# Designing a Minibinder Against a Myxococcales DUF1993 Protein

The target is a DUF1993 domain-containing protein from Myxococcales.

Target sequence: MLKAIDVSAAVFVRGLNNLKTVLRKGEVFAEERGIDPSALLDAHLAADMFSLAVQAHWAAEGAKLAVARLLGAAPAPLPDDARTFAAIHDRLDAAIASLEAVDPDALEAGLARTIEIPLRGGVRTYRGDRFITEFAVPGFFFHVTTAYGILRREGVPLNKGDFMGA

Starting binder: GERILRSLEDARRFLEAYKREPEENANLFEEVAKRDADLLYRVVAEEKAAGELSETQLFYISGYLGAAGNEEAEELYFEGYDRYLSQ

Structure prediction before any mutation:
């Protein structure tokens, strides 16, 4: 039987590790082609969307924030100064370590927690299990997939297997 | 409730400690914000104007200060969330 951790923190940890894999392939591609790594990190899928670096950052931040909400804990940002591939990997590692340290029983209790997200139009309310399926997981993969798409559009030789960790 | 920070200089030092070690200080920041949101916001506004706060830092900080009743911080939080949802 799936536990809360299996459908939340564990999904995020695997997704973040897969994100590290596609980022490393982007780094290798840039090195092999003599491309400035900052050109990849500053690339956008569209002018009004976050850059690759910021998409990777929000994948990690979103995962940490989601788990903090399920736990009823005060969320804290990752330091937002990751301007190199090395710094981004360090921040992803920090997020993974934080997620791996979560008490599974505390997360399980979060499934029935009322989670309130203040928005401009009013407070959006979720039960914790609906928060996972309707907000946290889709939002997490929005950022991971967008990061993948930016790299792919820039010519990095990636496929679905790289994205899924196969 | 009773204020914890005594001056703008105290608020600046506290904000810098949070920025440096946010995970270690998140619970304390939330507690201090409940008592000193308006004083903290004055420093936040200064640092925002100076370009000294990242978008992510501002999002979390404005969330705490907005929840504590500071209306200017609440607006910054909504602006950040609107951007997060749109990009």
């Amino acid at each position: 039987m799936l536990k809360a951790i299996d459908v939340s923190a564990a999904v995020f940890v695997r997704g973040l590790n897969n994100l590290k894999t596609v980022l490393r392939k982007g780094e290798v591609f840039a090195e092999e082609r003599g491309i400035d790594p900052s050109a990849l990190l500053d690339a956008h899928l569209a002018a009004d969307m976050f850059s690759l670096a910021v998409q990777a950052h929000w994948a990690a931040e979103g995962a940490k924030l989601a788990v903090a909400r399920l736990l009823g804990a005060a969320p804290a940002p990752l330091p937002d100064d990751a301007r190199t591939f090395a710094a981004i990997h360090d921040r992803l590692d920090a997020a993974i370590a934080s997620l791996e340290a979560v008490d599974p029983d505390a997360l399980e209790a979060g499934l029935a927690r009322t989670i309130e997200i203040p928005l401009r139009g009013g407070v959006r309310t979720y039960r914790g299990d609906r928060f996972i399926t309707e907000f946290a997981v889709p939002g997490f993969f929005f950022h991971v997939t967008t990061a993948y798409g930016i790299l792919r559009r820039e010519g990095v030789p990636l496929n679905k297997g790289d994205f899924m960790g196969a | 409730g009773e204020r914890i920070l005594r001056s703008l200089e105290d608020a600046r030092r506290f904000l810098e400690a949070y920025k440096r070690e946010p995970e270690e200080n998140a619970n304390l920041f939330e507690e201090v914000a409940k008592r000193d949101a308006d004083l903290l916001y004055r420093v936040v506004a200064e640092e925002k104007a100076a370009g000294e706060l990242s978008e992510t830092q501002l999002f979390y900080i404005s969330g705490y200060l907005g929840a504590a009743g500071n209306e200017e911080a609440e607006e910054l939080y909504f602006e950040g969330y609107d951007r997060y949802l749109s990009q």

Every structure and binding outcome described here is computed; nothing has been measured.

## Trial 1: Asn27Ile

The starting design is the first incumbent, the best design so far, and each edit is made on the incumbent of its moment. Asn27Ile, in the binder's helix 2, leaves predicted binding about unchanged, so the incumbent stays. Asn27 only grazes the target's Ala74, and Ile27 does the same. Swapping a polar side chain for a greasy one probably matters little where the contact is this marginal.

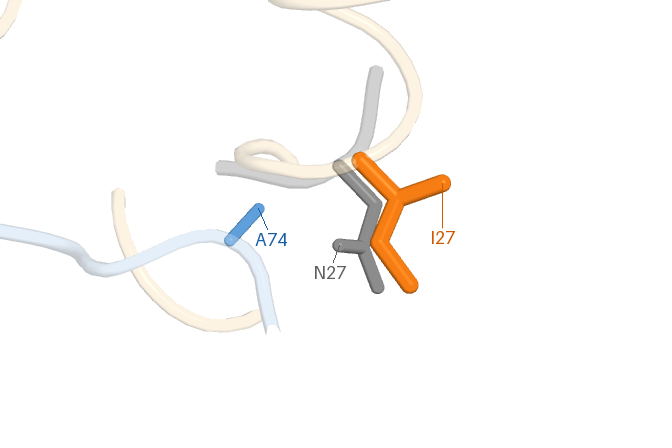
Close-up of Asn27Ile near the target's Ala74, with the old side chain in gray, the new one in orange and target residues in blue. Each close-up shows one of several predicted models, with close polar atoms joined by dashes; the text counts only contacts that most of the models share.

## Trial 2: Tyr18His

Tyr18His, in helix 1, is computed to be unfavorable, and the incumbent is kept. Tyr18 lightly touches the target's Pro75, Ala76 and Pro77, while His18 has no lasting contact with the target. Nearby, the binder's Tyr60 loses its packing on Ala76, and the binder's Glu55 comes close to the target's Asp80, which carries the same negative charge. The likely reason is that histidine, smaller and more polar, offers less aromatic surface to this proline-rich stretch.

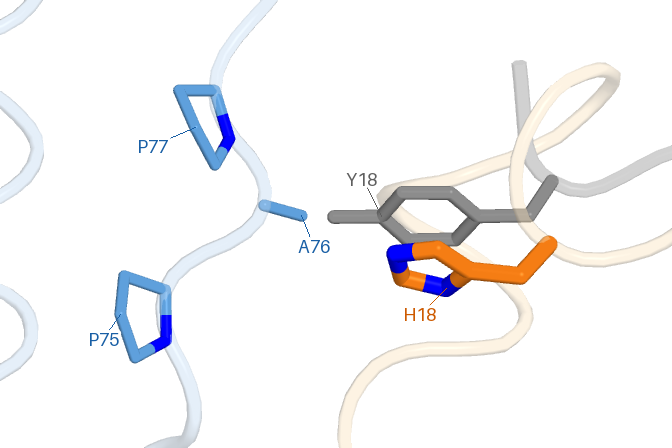
Close-up of Tyr18His with the target's Pro75, Ala76 and Pro77.

## Trial 3: Tyr77Trp

Tyr77Trp, in helix 4, makes no real difference to predicted binding, and the incumbent stands. Tyr77 packs on the target's Pro118 and its side chain hydrogen-bonds to that residue's backbone. Trp77 does both as well. Tryptophan is also a large aromatic that can hydrogen-bond, which plausibly explains why the swap is tolerated.

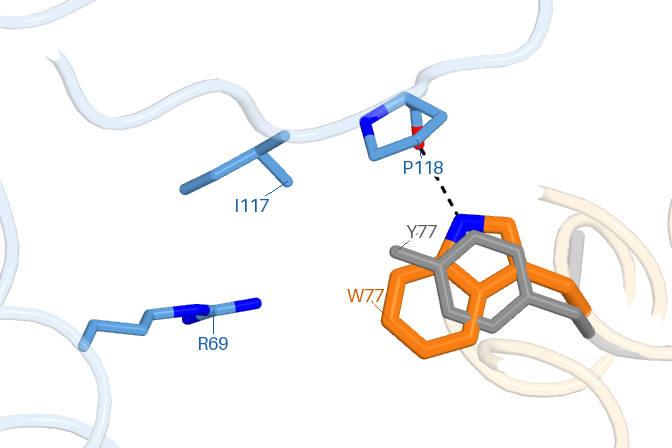
Close-up of Tyr77Trp with the target's Arg69, Ile117 and Pro118.

## Trial 4: Ala26Leu

With Ala26Leu, in helix 2, predicted binding is weaker, so the edit is dropped. Ala26 rests against the target's Ala74, and Leu26 still does. The listed contacts therefore don't explain the loss. One possibility is that the bulkier leucine fits poorly where helix 2 runs close to the target.

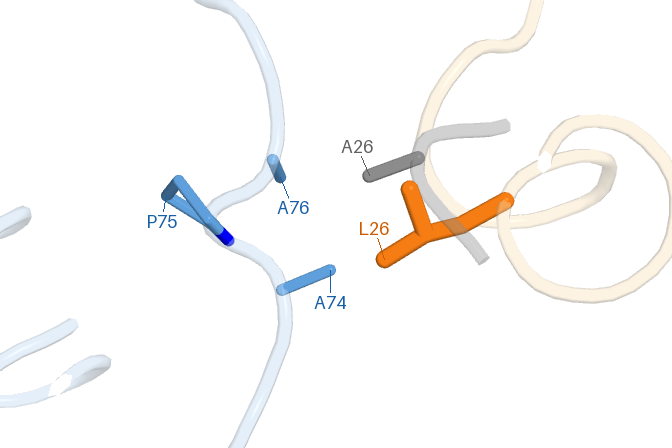
Close-up of Ala26Leu with the target's Ala74, Pro75 and Ala76.

## Trial 5: Thr56Val

Thr56Val, in helix 3, comes out level with the incumbent, which is retained. Thr56 hydrogen-bonds to the target's His57 and Asp80 and packs against His57, Trp58, Glu61, Pro77 and Asp80. Val56 gives up both hydrogen bonds, along with the packing on Pro77 and Asp80, but still lies against His57, Trp58 and Glu61. Valine is close to threonine in size and more hydrophobic, so the packing it keeps may offset the lost polar contacts.

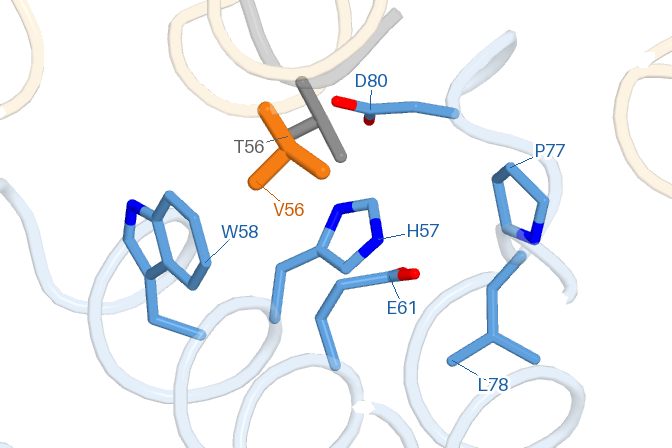
Close-up of Thr56Val with the target's His57, Trp58, Glu61, Pro77, Leu78 and Asp80.

## Trial 6: Tyr60Val

Tyr60Val, also in helix 3, is computed to be unfavorable, and the incumbent remains. Tyr60 hydrogen-bonds to the target's Glu61 and packs on Glu61, Pro75, Ala76 and Pro77; Val60 reaches only Pro77. The binder also shifts in its predicted pose, and its Glu23 loses a salt bridge with the target's Lys64. Valine is probably too small, and lacks the hydroxyl, to do tyrosine's work here.

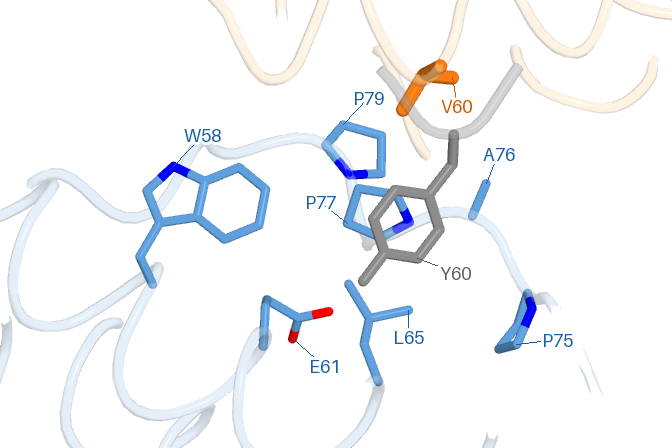
Close-up of Tyr60Val with the target's Trp58, Glu61, Leu65, Pro75, Ala76, Pro77 and Pro79.

## Trial 7: Phe59Tyr

For Phe59Tyr, in helix 3, predicted binding is essentially the same, and the incumbent is unchanged. Phe59 packs on the target's Trp58, and so does Tyr59. The two side chains differ by a single hydroxyl, which finds no partner on the target, so a neutral result is unsurprising.

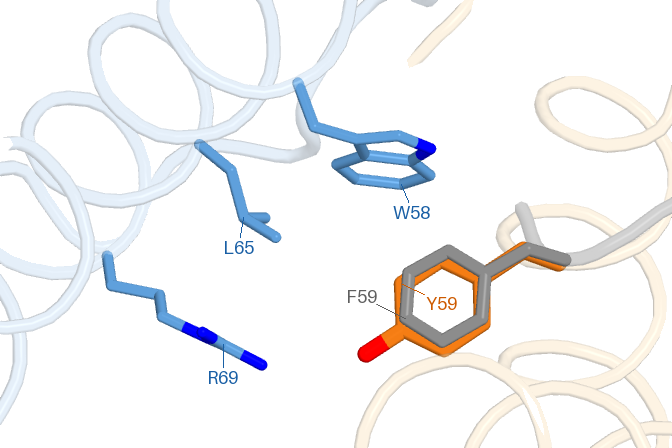
Close-up of Phe59Tyr with the target's Trp58, Leu65 and Arg69.

## Trial 8: Tyr81Pro

Tyr81Pro, in helix 4, gives weaker predicted binding, and the edit is not carried forward. Tyr81 packs on the target's Ile117, Leu119 and Phe135. In the new model the pose shifts, and Pro81 sits against Asp48 instead. The salt bridge between the binder's Glu23 and the target's Lys64 disappears too. Proline tends to disrupt helices and has no aromatic ring, so either the helix or the lost packing could be to blame; this edit can't separate them.

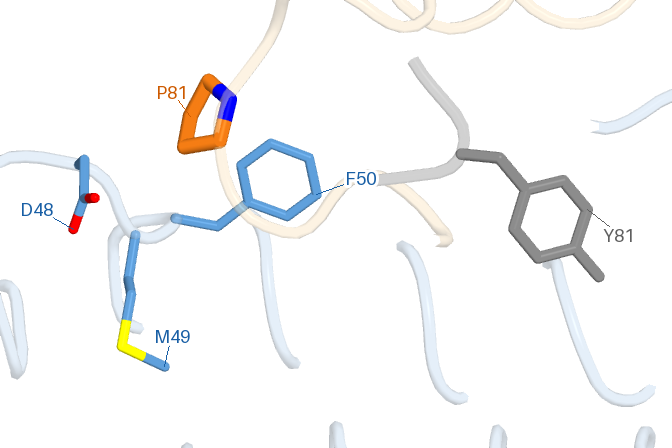
Close-up of Tyr81Pro, with the old binder laid onto the new pose, and the target's Asp48, Met49 and Phe50.

## Trial 9: Phe59Gln

Phe59Gln returns to the helix 3 position of trial 7, and this time predicted binding is stronger. The edit is carried forward, and the design with Gln59 becomes the incumbent. Phe59 packs on the target's Trp58, whereas Gln59 has no lasting contact with the target. Elsewhere, the binder's Pro22 now packs on Ala76, its Tyr84 on Phe50, and the backbone of its Glu55 hydrogen-bonds to Asp80. These gains may contribute, but the contacts don't show why glutamine should bring them about. What the result does suggest is that the Trp58 contact at this position is dispensable.

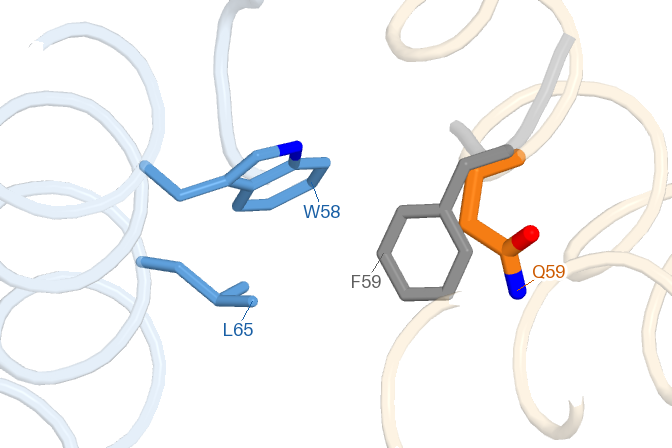
Close-up of Phe59Gln with the target's Trp58 and Leu65.

## Trial 10: Tyr77Ile

Tyr77Ile, made on the Gln59 design, is computed to be strongly unfavorable, and the incumbent holds. Ile77 still packs on the target's Pro118 but loses the hydrogen bond to its backbone. Contacts farther away go as well, including the salt bridge from the binder's Glu23 to the target's Lys64. Unlike the tryptophan of trial 3, isoleucine has neither an aromatic ring nor a side chain that can hydrogen-bond, which probably accounts for much of the drop.

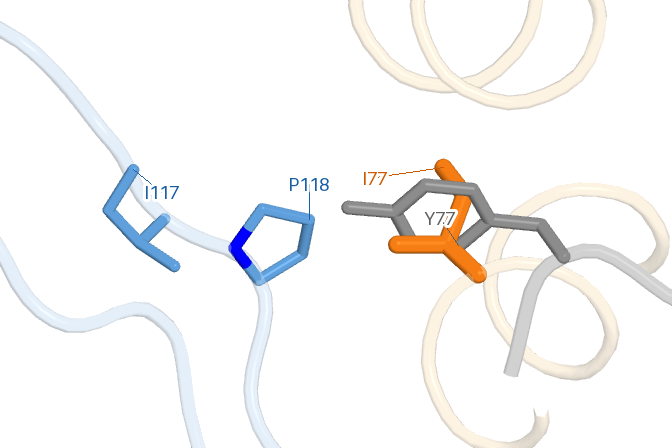
Close-up of Tyr77Ile with the target's Ile117 and Pro118.

## Trial 11: Tyr60Phe

With Tyr60Phe, predicted binding is weaker, and the incumbent stays in place. In this incumbent, Tyr60 hydrogen-bonds to the target's Glu61 and packs on Glu61, Leu65, Pro75 and Pro77. Phe60 keeps the packing on Leu65, Pro75 and Pro77 and adds Trp58, but loses its contacts with Glu61. Since the ring remains and only the hydroxyl is gone, the polar link to Glu61 probably matters. The binder's Tyr18 and Pro22 also lose packing, which may add to the effect.

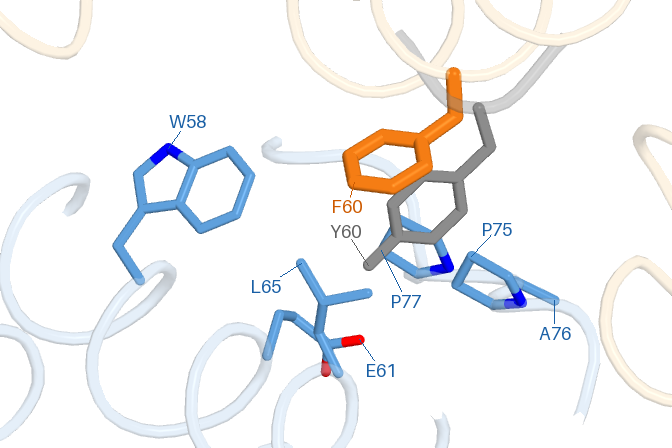
Close-up of Tyr60Phe with the target's Trp58, Glu61, Leu65, Pro75, Ala76 and Pro77.

## Trial 12: Phe78Ile

Phe78Ile, in helix 4, is computed to be unfavorable and is set aside. Both Phe78 and Ile78 pack on the target's Pro118, Leu119 and Arg120, so the direct contacts look alike. Isoleucine lacks the flat aromatic ring and may cover this surface less well, though that is a tentative reading. Some packing by the binder's Tyr18 and Pro22 is also lost, far from the edit.

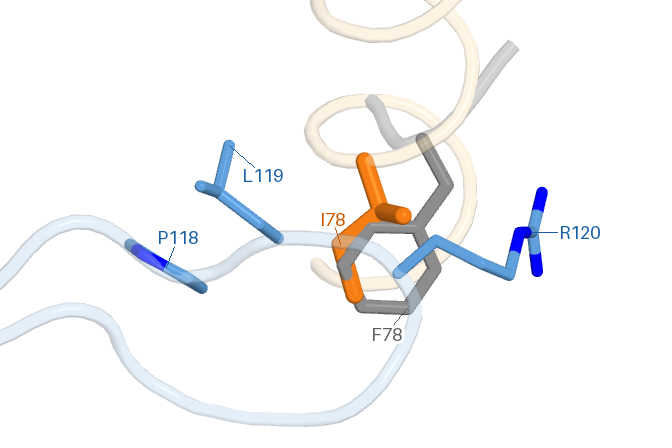
Close-up of Phe78Ile with the target's Pro118, Leu119 and Arg120.

## Trial 13: Ser54Ala

Ser54Ala, in the loop before helix 3, barely moves predicted binding, and the incumbent is kept. Ser54 hydrogen-bonds to the target's Asp80. Ala54 cannot, and packs on Pro79 instead. The hydrogen bond from the backbone of the binder's Glu55 to Asp80 is lost as well. Small new hydrophobic contacts may compensate for the missing polar ones.

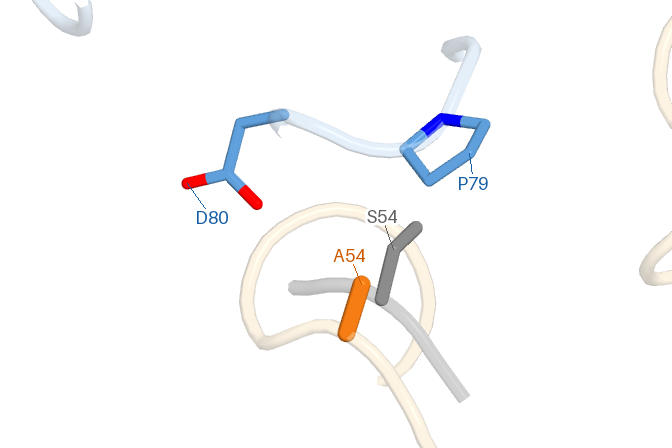
Close-up of Ser54Ala with the target's Pro79 and Asp80.

## Trial 14: Glu75Asp

Glu75Asp, in helix 4, is predicted to bind about as well as the incumbent, which therefore stays. Glu75 forms a salt bridge with the target's Arg120. Asp75 has the same charge on a shorter side chain and makes no lasting contact. The binder's Asp82 also pairs with Arg120, which may be why losing one partner costs so little.

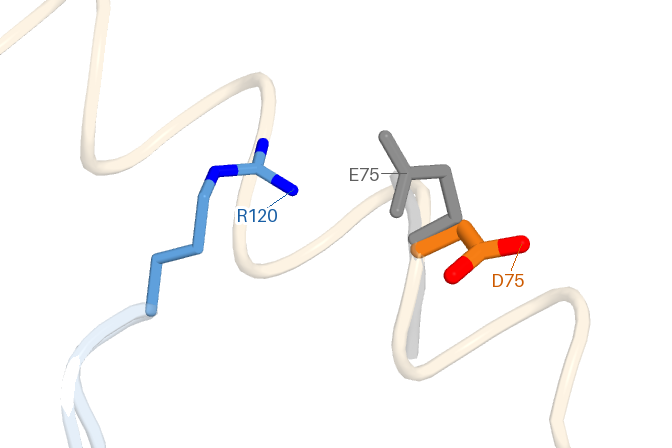
Close-up of Glu75Asp with the target's Arg120.

## Trial 15: Asn25Tyr

Asn25Tyr, in helix 2, is computed to be favorable, and it joins Phe59Gln in the new incumbent. Neither Asn25 nor Tyr25 has a lasting contact with the target, so the interface doesn't explain the gain. An effect within the binder itself is possible, but nothing here demonstrates one.

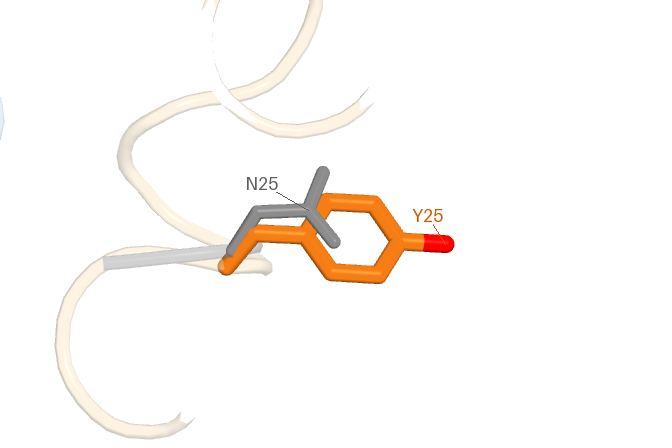
Close-up of Asn25Tyr, where no target residue is close enough to be drawn.

## The Best Design: Asn25Tyr/Phe59Gln

The last incumbent is the overall best. It differs from the starting design by Asn25Tyr/Phe59Gln, and its predicted binding is far stronger.

Best binder: GERILRSLEDARRFLEAYKREPEEYANLFEEVAKRDADLLYRVVAEEKAAGELSETQLQYISGYLGAAGNEEAEELYFEGYDRYLSQ

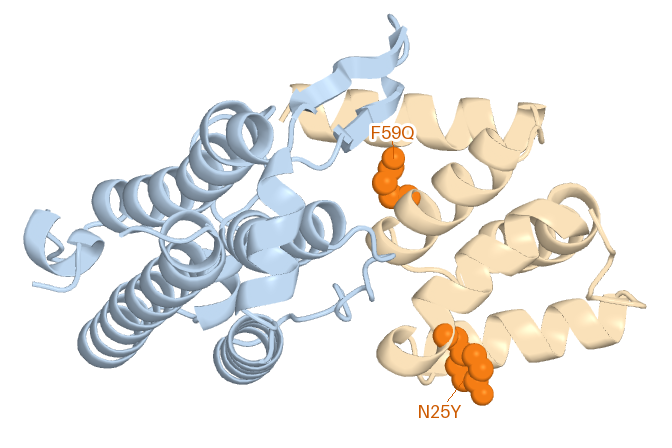
The whole final complex, with the target in pale blue, the binder in pale orange and the side chains that differ from the start as orange spheres.

## What This Target Wants From a Binder

The predictions favor aromatic side chains that can also hydrogen-bond at two binder positions. At 77, facing the target's Pro118, tyrosine and tryptophan do equally well and isoleucine does far worse. At 60, tyrosine is preferred: valine loses most of the contact, and phenylalanine keeps the ring but loses the link to the target's Glu61.

Aromatic residues also look best at 18, beside Pro77, at 78, against Pro118 to Arg120, and at 81, on Ile117 and Leu119. The evidence is thinner there, with one replacement tried at each, and the proline at 81 may have failed by disturbing the helix. Position 26, against Ala74, seems to want a small residue, since leucine is predicted to be worse.

Other positions are more forgiving. Losing hydrogen bonds at 54 or 56, or the salt bridge at 75, changes little, so a polar contact in the model is not necessarily an important one. The salt bridge between the binder's Glu23 and the target's Lys64 was never tested directly, but it is missing from several of the weaker models and seems prudent to keep.

Finally, both improvements come from side chains without lasting target contact: glutamine at 59, where phenylalanine and tyrosine are equivalent, and tyrosine at 25. The predictions favor keeping the aromatic contacts with the prolines, avoiding proline within helix 4, and exploring positions at the interface's margins, even when the contacts can't say why a change there helps.